Scientist: What surface does this nanobody cover on its target, an OB domain-containing protein from Actinomycetota?

Colleague: A patch of strands and loops near the C-terminus, where nonpolar side chains lie among charged ones. The structures and binding changes all come from computational predictions, not measurements.

Scientist: Here are the sequences, numbered sequentially rather than by an antibody scheme.

Target: MAFRKLLHRLTTSDAELDRERLQQFCRDVPGVTPIAEAEPRQEITVAGEISSLRIVPRAGTPSLEVTVKDGSGSLVIVWTGRRHIPGVAPGRRLVVSGRGTPHGSNGRLSLLNPRYELL

Starting nanobody: EVQLLESGGGLVQPGGSLRLSCAASGRTQSLYATGWFRQAPGKGREFVATITFILGRTYYGDSVKGRFTISRDNSKNTAYLQMNSLRAEDTAVYYCAAADFGDDEVVRPSDYDYWGQGTQVTVSS

The predicted pose of the binder on its target:
């Protein structure tokens, strides 16, 4: 067991090791589903790390779009009417819960104004 | 918009127990935390307890640690404050509050966006 873990670390890129660590971290958060296994049009709870944010104007008001990844996939959070939420920044980890809907044509889900908790 | 309705206040003897309830209605699906504050005459609002919605993390004011327990029933959209070993200094109006957003501990009144009308708790012999 220990030898296989050592060999894996020696033969795996830093980026892949970071993804695996993130995936393990998220799996250990109580009550979460991996993003890759989340299904649309039902309540989902996922954990992940914020990889990017952007402000998207819609009908003259800002929306904060936040991309979250957990090592298995990614999803988008949309908070309407805001440019900033305290603590929500790249590199921050959180758990988020809400109803997932398809985001664009690529199969990613989005959560509109979800419930969240910073980790 | 979120509406909060407290219930369960009353008169109780020292050493007694009381359970407060806070029923939430409206746009509750995006709430971060629900908490309790109290206000005695001539004083500001004092933090009592808070509970987060997703992980159920709890925080307590120093004066109530070990005696009060906050809990939540998500199926009823209701938070509870179990108050044990009550003392005269626990006499106050108890307010339920809810917050849309939080950073760390949500312990100051300014962290909360919605407030109930309050329920009186009186601890007297």
């Amino acid at each position: 067991m220990a030898f296989r873990k050592l060999l894996h670390r020696l033969t795996t890129s830093d980026a892949e090791l970071d993804r695996e660590r993130l995936q393990q971290f998220c799996r250990d958060v109580p009550g979460v589903t991996p993003i890759a296994e989340a299904e649309p049009r039902q309540e989902i709870t996922v954990a992940g790390e914020i990889s990017s944010l952007r402000i998207v104007p819609r009908a003259g008001t800002p929306s904060l779009e936040v991309t979250v990844k957990d090592g298995s996939g990614s999803l988008v959070i949309v908070w309407t009417g805001r440019r900033h939420i305290p603590g929500v920044a790249p590199g921050r980890r959180l758990v988020v819960s809400g109803r997932g809907t398809p985001h664009g044509s690529n199969g990613r889900l989005s959560l509109l104004n979800p419930r969240y908790e910073l980790l | 918009e979120v509406q909060l309705l407290e219930s369960g206040g009353g008169l109780v003897q020292p050493g007694g127990s009381l359970r407060l309830s806070c029923a939430a209605s409206g746009r509750t699906q995006s709430l971060y935390a629900t908490g309790w504050f109290r206000q005695a005459p001539g004083k500001g609002r004092e933090f009592v307890a808070t509970i987060t919605f997703i992980l159920g993390r709890t925080y307590y004011g120093d004066s109530v640690k070990g005696r009060f327990t906050i809990s939540r029933d998500n199926s009823k959209n209701t938070a509870y404050l179990q108050m044990n070993s009550l003392r005269a200094e626990d006499t106050a109006v108890y307010y339920c509050a809810a917050a849309d957003f939080g950073d760390d501990e949500v312990v100051r009144p300014s962290d909360y966006d919605y407030w109930g009308q309050g329920t009186q708790v009186t601890v007297s012999s």

Each candidate is compared with the reference, the best design so far. What does Q29S do in the binder's CDR1, where Gln29 only grazes target Arg115?

Colleague: Predicted affinity is essentially unchanged, so the starting design remains the reference. Ser29 hydrogen-bonds to Arg115 through backbone, which needs no particular side chain.

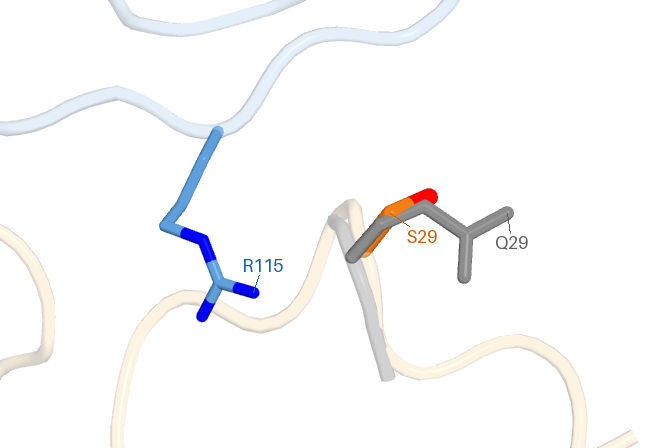
Q29S beside target Arg115, with the old side chain gray, the new one orange and target residues blue. The close-ups each come from a single predicted structure, whose polar contacts are dashed; the text counts only contacts that most of the models share.

Scientist: And F53W+G102A? In CDR2, Phe53 rests against target Arg115, while the backbone of CDR3's Gly102 hydrogen-bonds to target Tyr116.

Colleague: The modelled interface improves, making this the reference. Trp53 and Ala102 keep those same contacts. A broader ring may cover the arginine better, and alanine may stiffen the loop, but neither replacement can be credited separately.

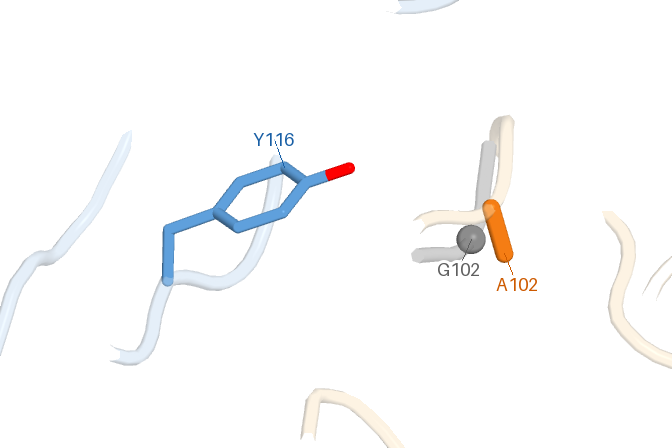
G102A with target Tyr116.

Scientist: What about T52H+I54Q in CDR2? Thr52 packs against and hydrogen-bonds to target Glu117, and Ile54 nestles among target Val95, Val96, Ser97, Arg115 and Tyr116.

Colleague: It is a far poorer predicted binder, and it docks differently. His52 has no stable contact, while Gln54 lies against target Ser52, Leu53 and Pro90, hydrogen-bonding to the Leu53 backbone. Polar glutamine may suit the valine-lined site badly, though the histidine could also be responsible.

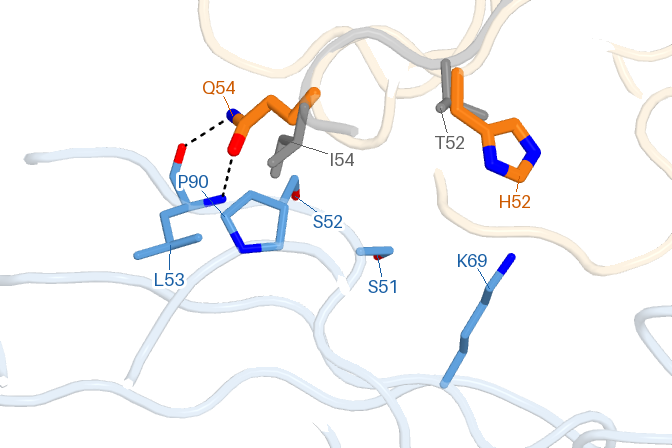
T52H+I54Q with target Ser51, Ser52, Leu53, Lys69 and Pro90, the reference binder superposed on the candidate.

Scientist: Suppose Ile54, in that same cluster, is replaced alone, with I54W.

Colleague: Predicted affinity is much lower. No reliable docking emerges, so there are no new contacts to trust. I infer that being hydrophobic is insufficient here: the site suits isoleucine's shape, and an indole is probably too bulky.

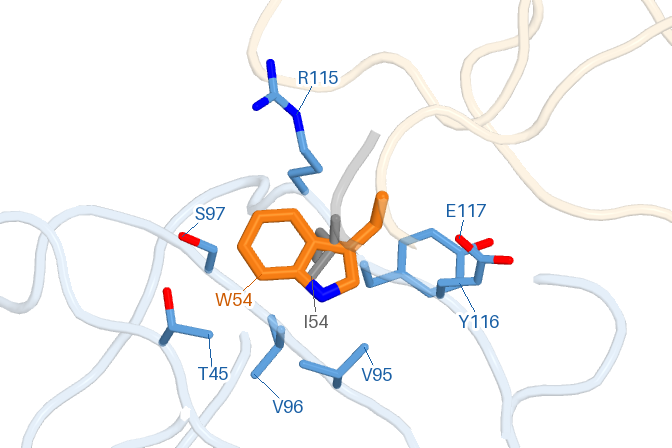
I54W with target Val95, Val96, Ser97 and Arg115 through Glu117.

Scientist: How does D100R fare? Asp100, in CDR3, just brushes target Tyr116.

Colleague: This candidate is predicted to bind more tightly and becomes the reference. Arg100 only skims target Asn113 and Tyr116, while binder Asp103 now meets target Pro86. Such light contacts hardly explain the gain; reversing a charge in this acidic loop might change how it sits.

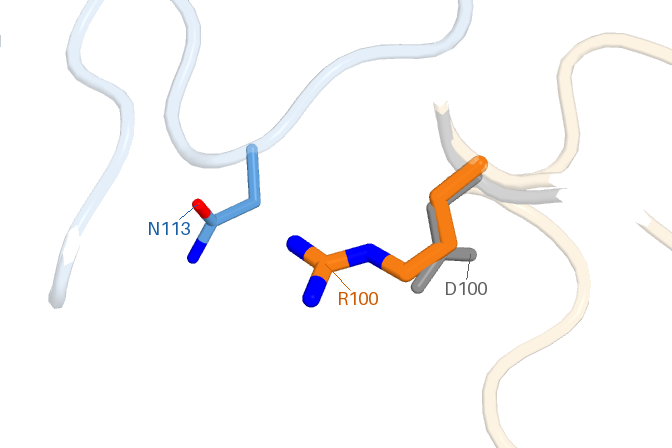
D100R with target Asn113.

Scientist: Take T52Y by itself, at the threonine hydrogen-bonded to target Glu117.

Colleague: The modelled interface deteriorates sharply. Tyr52 still leans on Glu117, but without the hydrogen bond. Binder Leu55 picks up target Val29, and binder Gln29 loses a backbone bond it has to Arg115 in this reference. Threonine's short reach probably places its hydroxyl just where the glutamate can use it.

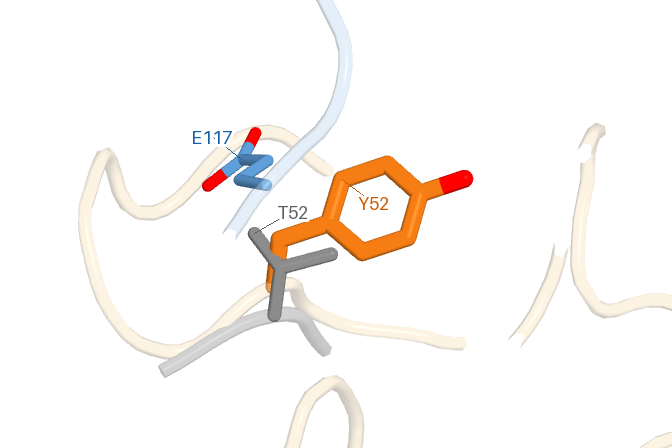
T52Y with target Glu117.

Scientist: Now L31Y+F101V+A102V. The backbones of Leu31 and Ala102 bond to target Arg115 and Tyr116 respectively, and Phe101 sits against target Trp79, Arg82, Ile85 and Tyr116.

Colleague: That one is predicted to bind far more weakly. Tyr31 keeps the backbone bond, but Val101 scarcely reaches Tyr116, and Val102 loses its bond and only grazes target Leu118. Binder Tyr32 shifts from Glu117 to Arg115, and the contacts of binder Gln29 and Asp103 disappear. Losing the ring at 101 is a plausible cause, though three things change together.

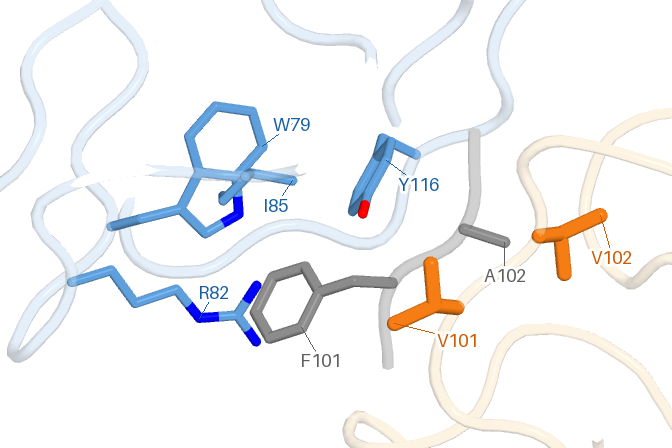
F101V+A102V with target Trp79, Arg82, Ile85 and Tyr116.

Scientist: What happens with Q29S+V106F+R108S? Gln29 has its backbone bond to target Arg115, and CDR3's Val106 and Arg108 make no lasting target contact.

Colleague: It is a better predicted binder and takes over as the reference. Ser29 keeps the bond, and Phe106 and Ser108 stay off the target. Elsewhere, binder Tyr32 gains a hydrogen bond to the target's Leu118 backbone, and Ala102 settles against Tyr116 and Leu118, while Phe101 leaves Trp79 and Asp103 leaves Pro86. Since Q29S alone is neutral in the starting design, the CDR3 replacements may be reshaping their loop.

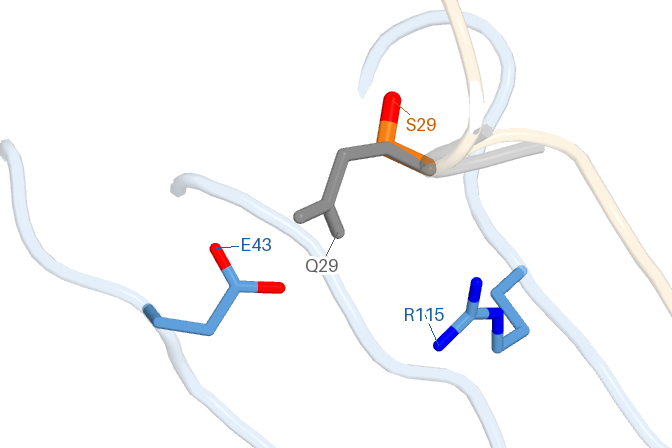
Q29S with target Glu43 and Arg115.

Scientist: And R100G+V107T? Arg100 now lies near target Arg82, a like charge, and Val107 has no steady partner on the target.

Colleague: Predicted affinity is lower, so the reference stands. Gly100 barely meets Tyr116, and Thr107 makes no stable contact. Removing an apparent repulsion ought to help, so the contacts leave this unexplained. Glycine might loosen the loop.

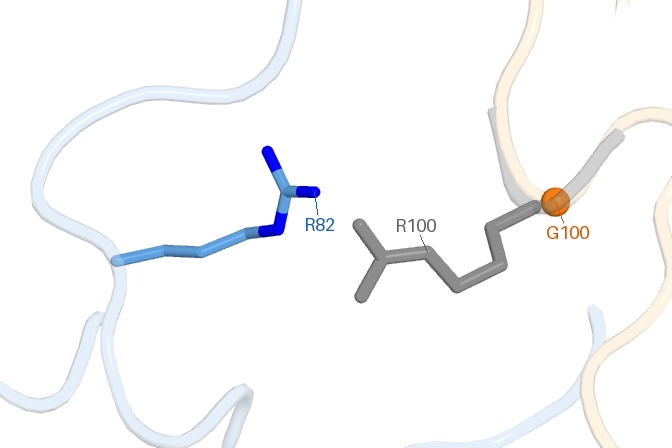
R100G with target Arg82.

Scientist: Consider S30G+I54V+G56E. Ser30 lightly touches target Asn113, Pro114 and Arg115, Ile54 occupies its cluster, and Gly56 skims target Glu117.

Colleague: The modelled interface deteriorates greatly. Val54 retains Val95, Arg115 and Tyr116 but no longer reaches Val96 or Ser97. Gly30 falls out of contact, and binder Ser29 and Leu31 lose their backbone bonds to Arg115. Glu56 also puts an acid near Glu117. An underfilled site, a looser CDR1 and repulsion could each contribute.

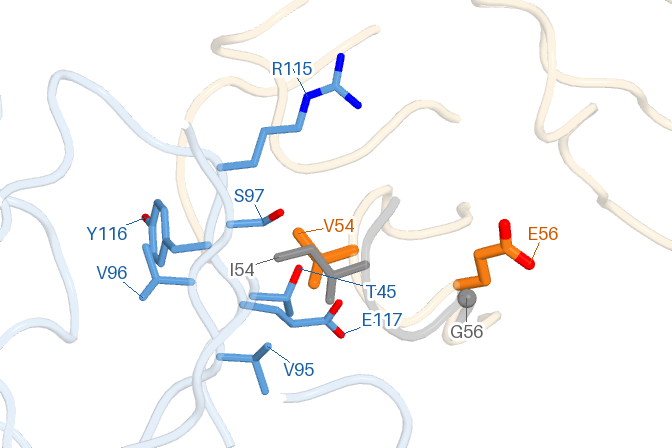
I54V+G56E with target Val95, Val96, Ser97 and Arg115 through Glu117.

Scientist: R100D+A102G+S108R restores three starting residues. Arg100 is near target Arg82, Ala102 bonds to target Tyr116 and presses on it and Leu118, and Ser108 is out of contact. What follows?

Colleague: It is predicted to bind more weakly. Asp100 only brushes Tyr116, Arg108 stays away, and Gly102 keeps the backbone bond but loses the packing. The bonds from binder Ser29 to Arg115 and Tyr32 to Leu118 also go. Phe101 regains Trp79 and binder Asp104 forms a salt bridge with target Arg92, apparently without compensating. This fits a benefit from Arg100 and Ala102's methyl, without separating them.

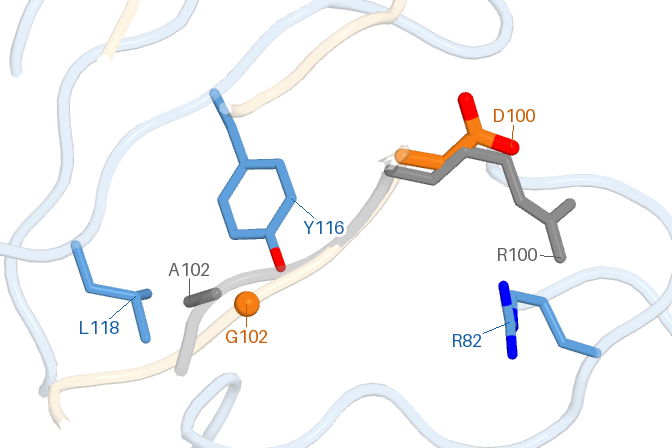
R100D+A102G with target Arg82, Tyr116 and Leu118.

Scientist: What of L31I+F101Y? Leu31 bonds to target Arg115 by its backbone, and Phe101 contacts target Arg82, Ile85 and Tyr116.

Colleague: The modelled interface is about as good as before, and the reference stays. Ile31 keeps the bond. Tyr101 hydrogen-bonds to Arg82 and lies against it, Ile85 and Pro86, leaving Tyr116. Binder Ile54 adds contact with Glu117, but Ser29's bond and Ala102's packing against Tyr116 vanish. The gains and losses seem to cancel.

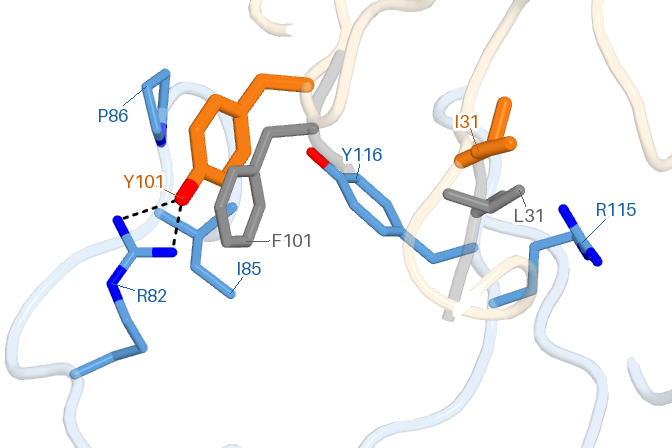
L31I+F101Y with target Arg82, Ile85, Pro86, Arg115 and Tyr116.

Scientist: And S29E, where Ser29 pairs backbone to backbone with target Arg115?

Colleague: Predicted affinity holds level, leaving the reference in place. Glu29 makes the same bond and no salt bridge, despite the nearby arginine. With glutamine, serine and glutamate so alike here, the side chain probably matters little.

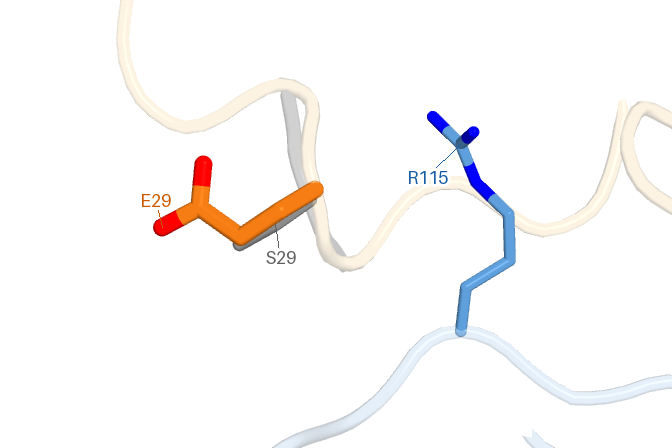
S29E with target Arg115.

Scientist: How about L31V+T52N+G56E? Leu31's backbone holds target Arg115, Thr52 bonds to target Glu117, and Gly56 just grazes that glutamate.

Colleague: This is a much poorer predicted binder, with no dependable placement on the target. Disturbing threonine's fit while adding an acid nearby could spoil the grip on Glu117, but that is conjecture, and Val31 may share the blame.

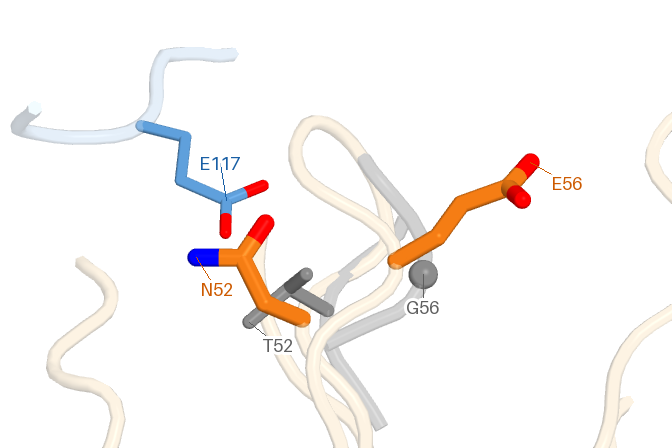
T52N+G56E with target Glu117, the candidate superposed on the reference pose.

Scientist: Then Y32H+F101Y. CDR1's Tyr32 lies against target Tyr116 and Glu117 and bonds to the Leu118 backbone, while Phe101 meets target Arg82, Ile85 and Tyr116.

Colleague: Predicted affinity is far lower. His32 still touches Glu117, but bonds to the Tyr116 backbone instead of Leu118's and no longer packs against Tyr116. Tyr101 keeps phenylalanine's partners, and binder Ile54 gains packing and a backbone bond with Glu117. Because F101Y is tolerated alongside L31I, suspicion falls on histidine, which lacks tyrosine's reach.

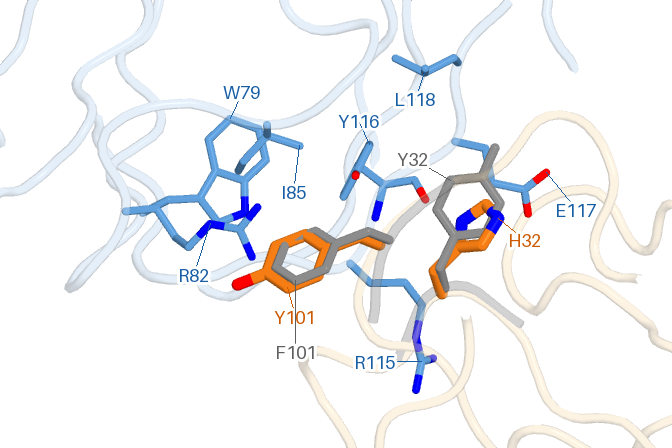
Y32H+F101Y with target Trp79, Arg82, Ile85 and Arg115 through Leu118.

Scientist: Which design comes out best overall?

Colleague: The one carrying Q29S+F53W+D100R+G102A+V106F+R108S. It is predicted to bind far more tightly than the start, and its interface is modelled with confidence.

Final nanobody: EVQLLESGGGLVQPGGSLRLSCAASGRTSSLYATGWFRQAPGKGREFVATITWILGRTYYGDSVKGRFTISRDNSKNTAYLQMNSLRAEDTAVYYCAAARFADDEFVSPSDYDYWGQGTQVTVSS

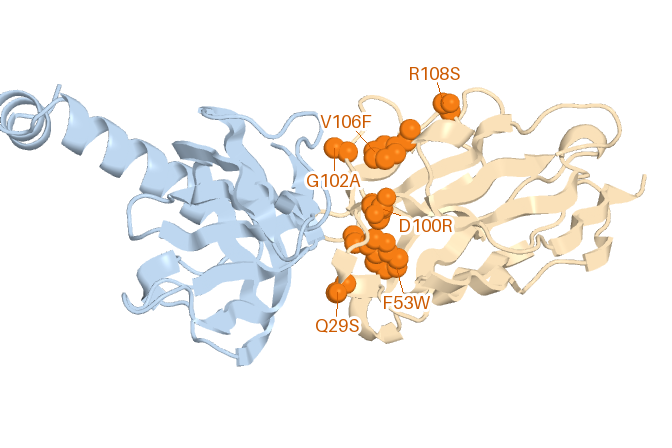
The final complex, with the target pale blue, the binder pale orange and side chains that differ from the start as orange spheres.

Scientist: So what does this target want from a binder?

Colleague: The predictions favor a close fit along the target strand from Arg115 to Leu118. Arg115 takes hydrogen bonds from the backbones of binder residues 28, 29 and 31, with an aromatic at 53 against it. Glu117 is held by threonine at 52, Leu55's backbone and a salt bridge from Arg57. Isoleucine at 54 fills the site by target Val95, and tyrosine at 32 reaches the Leu118 backbone.

In CDR3, they favor an aromatic at 101 against target Arg82 and Ile85, a small alanine at 102 and, for reasons the contacts leave unclear, arginine at 100. Phe106 and Ser108 may help indirectly, while position 29 looks permissive.

The clearest things to avoid are bulky rings at 52 and 54, each costly alone in the predictions. Glutamine or valine at 54, histidine at 32, valines at 101 and 102, and glutamate at 56 also look unfavorable, though each appears only in combination with other replacements.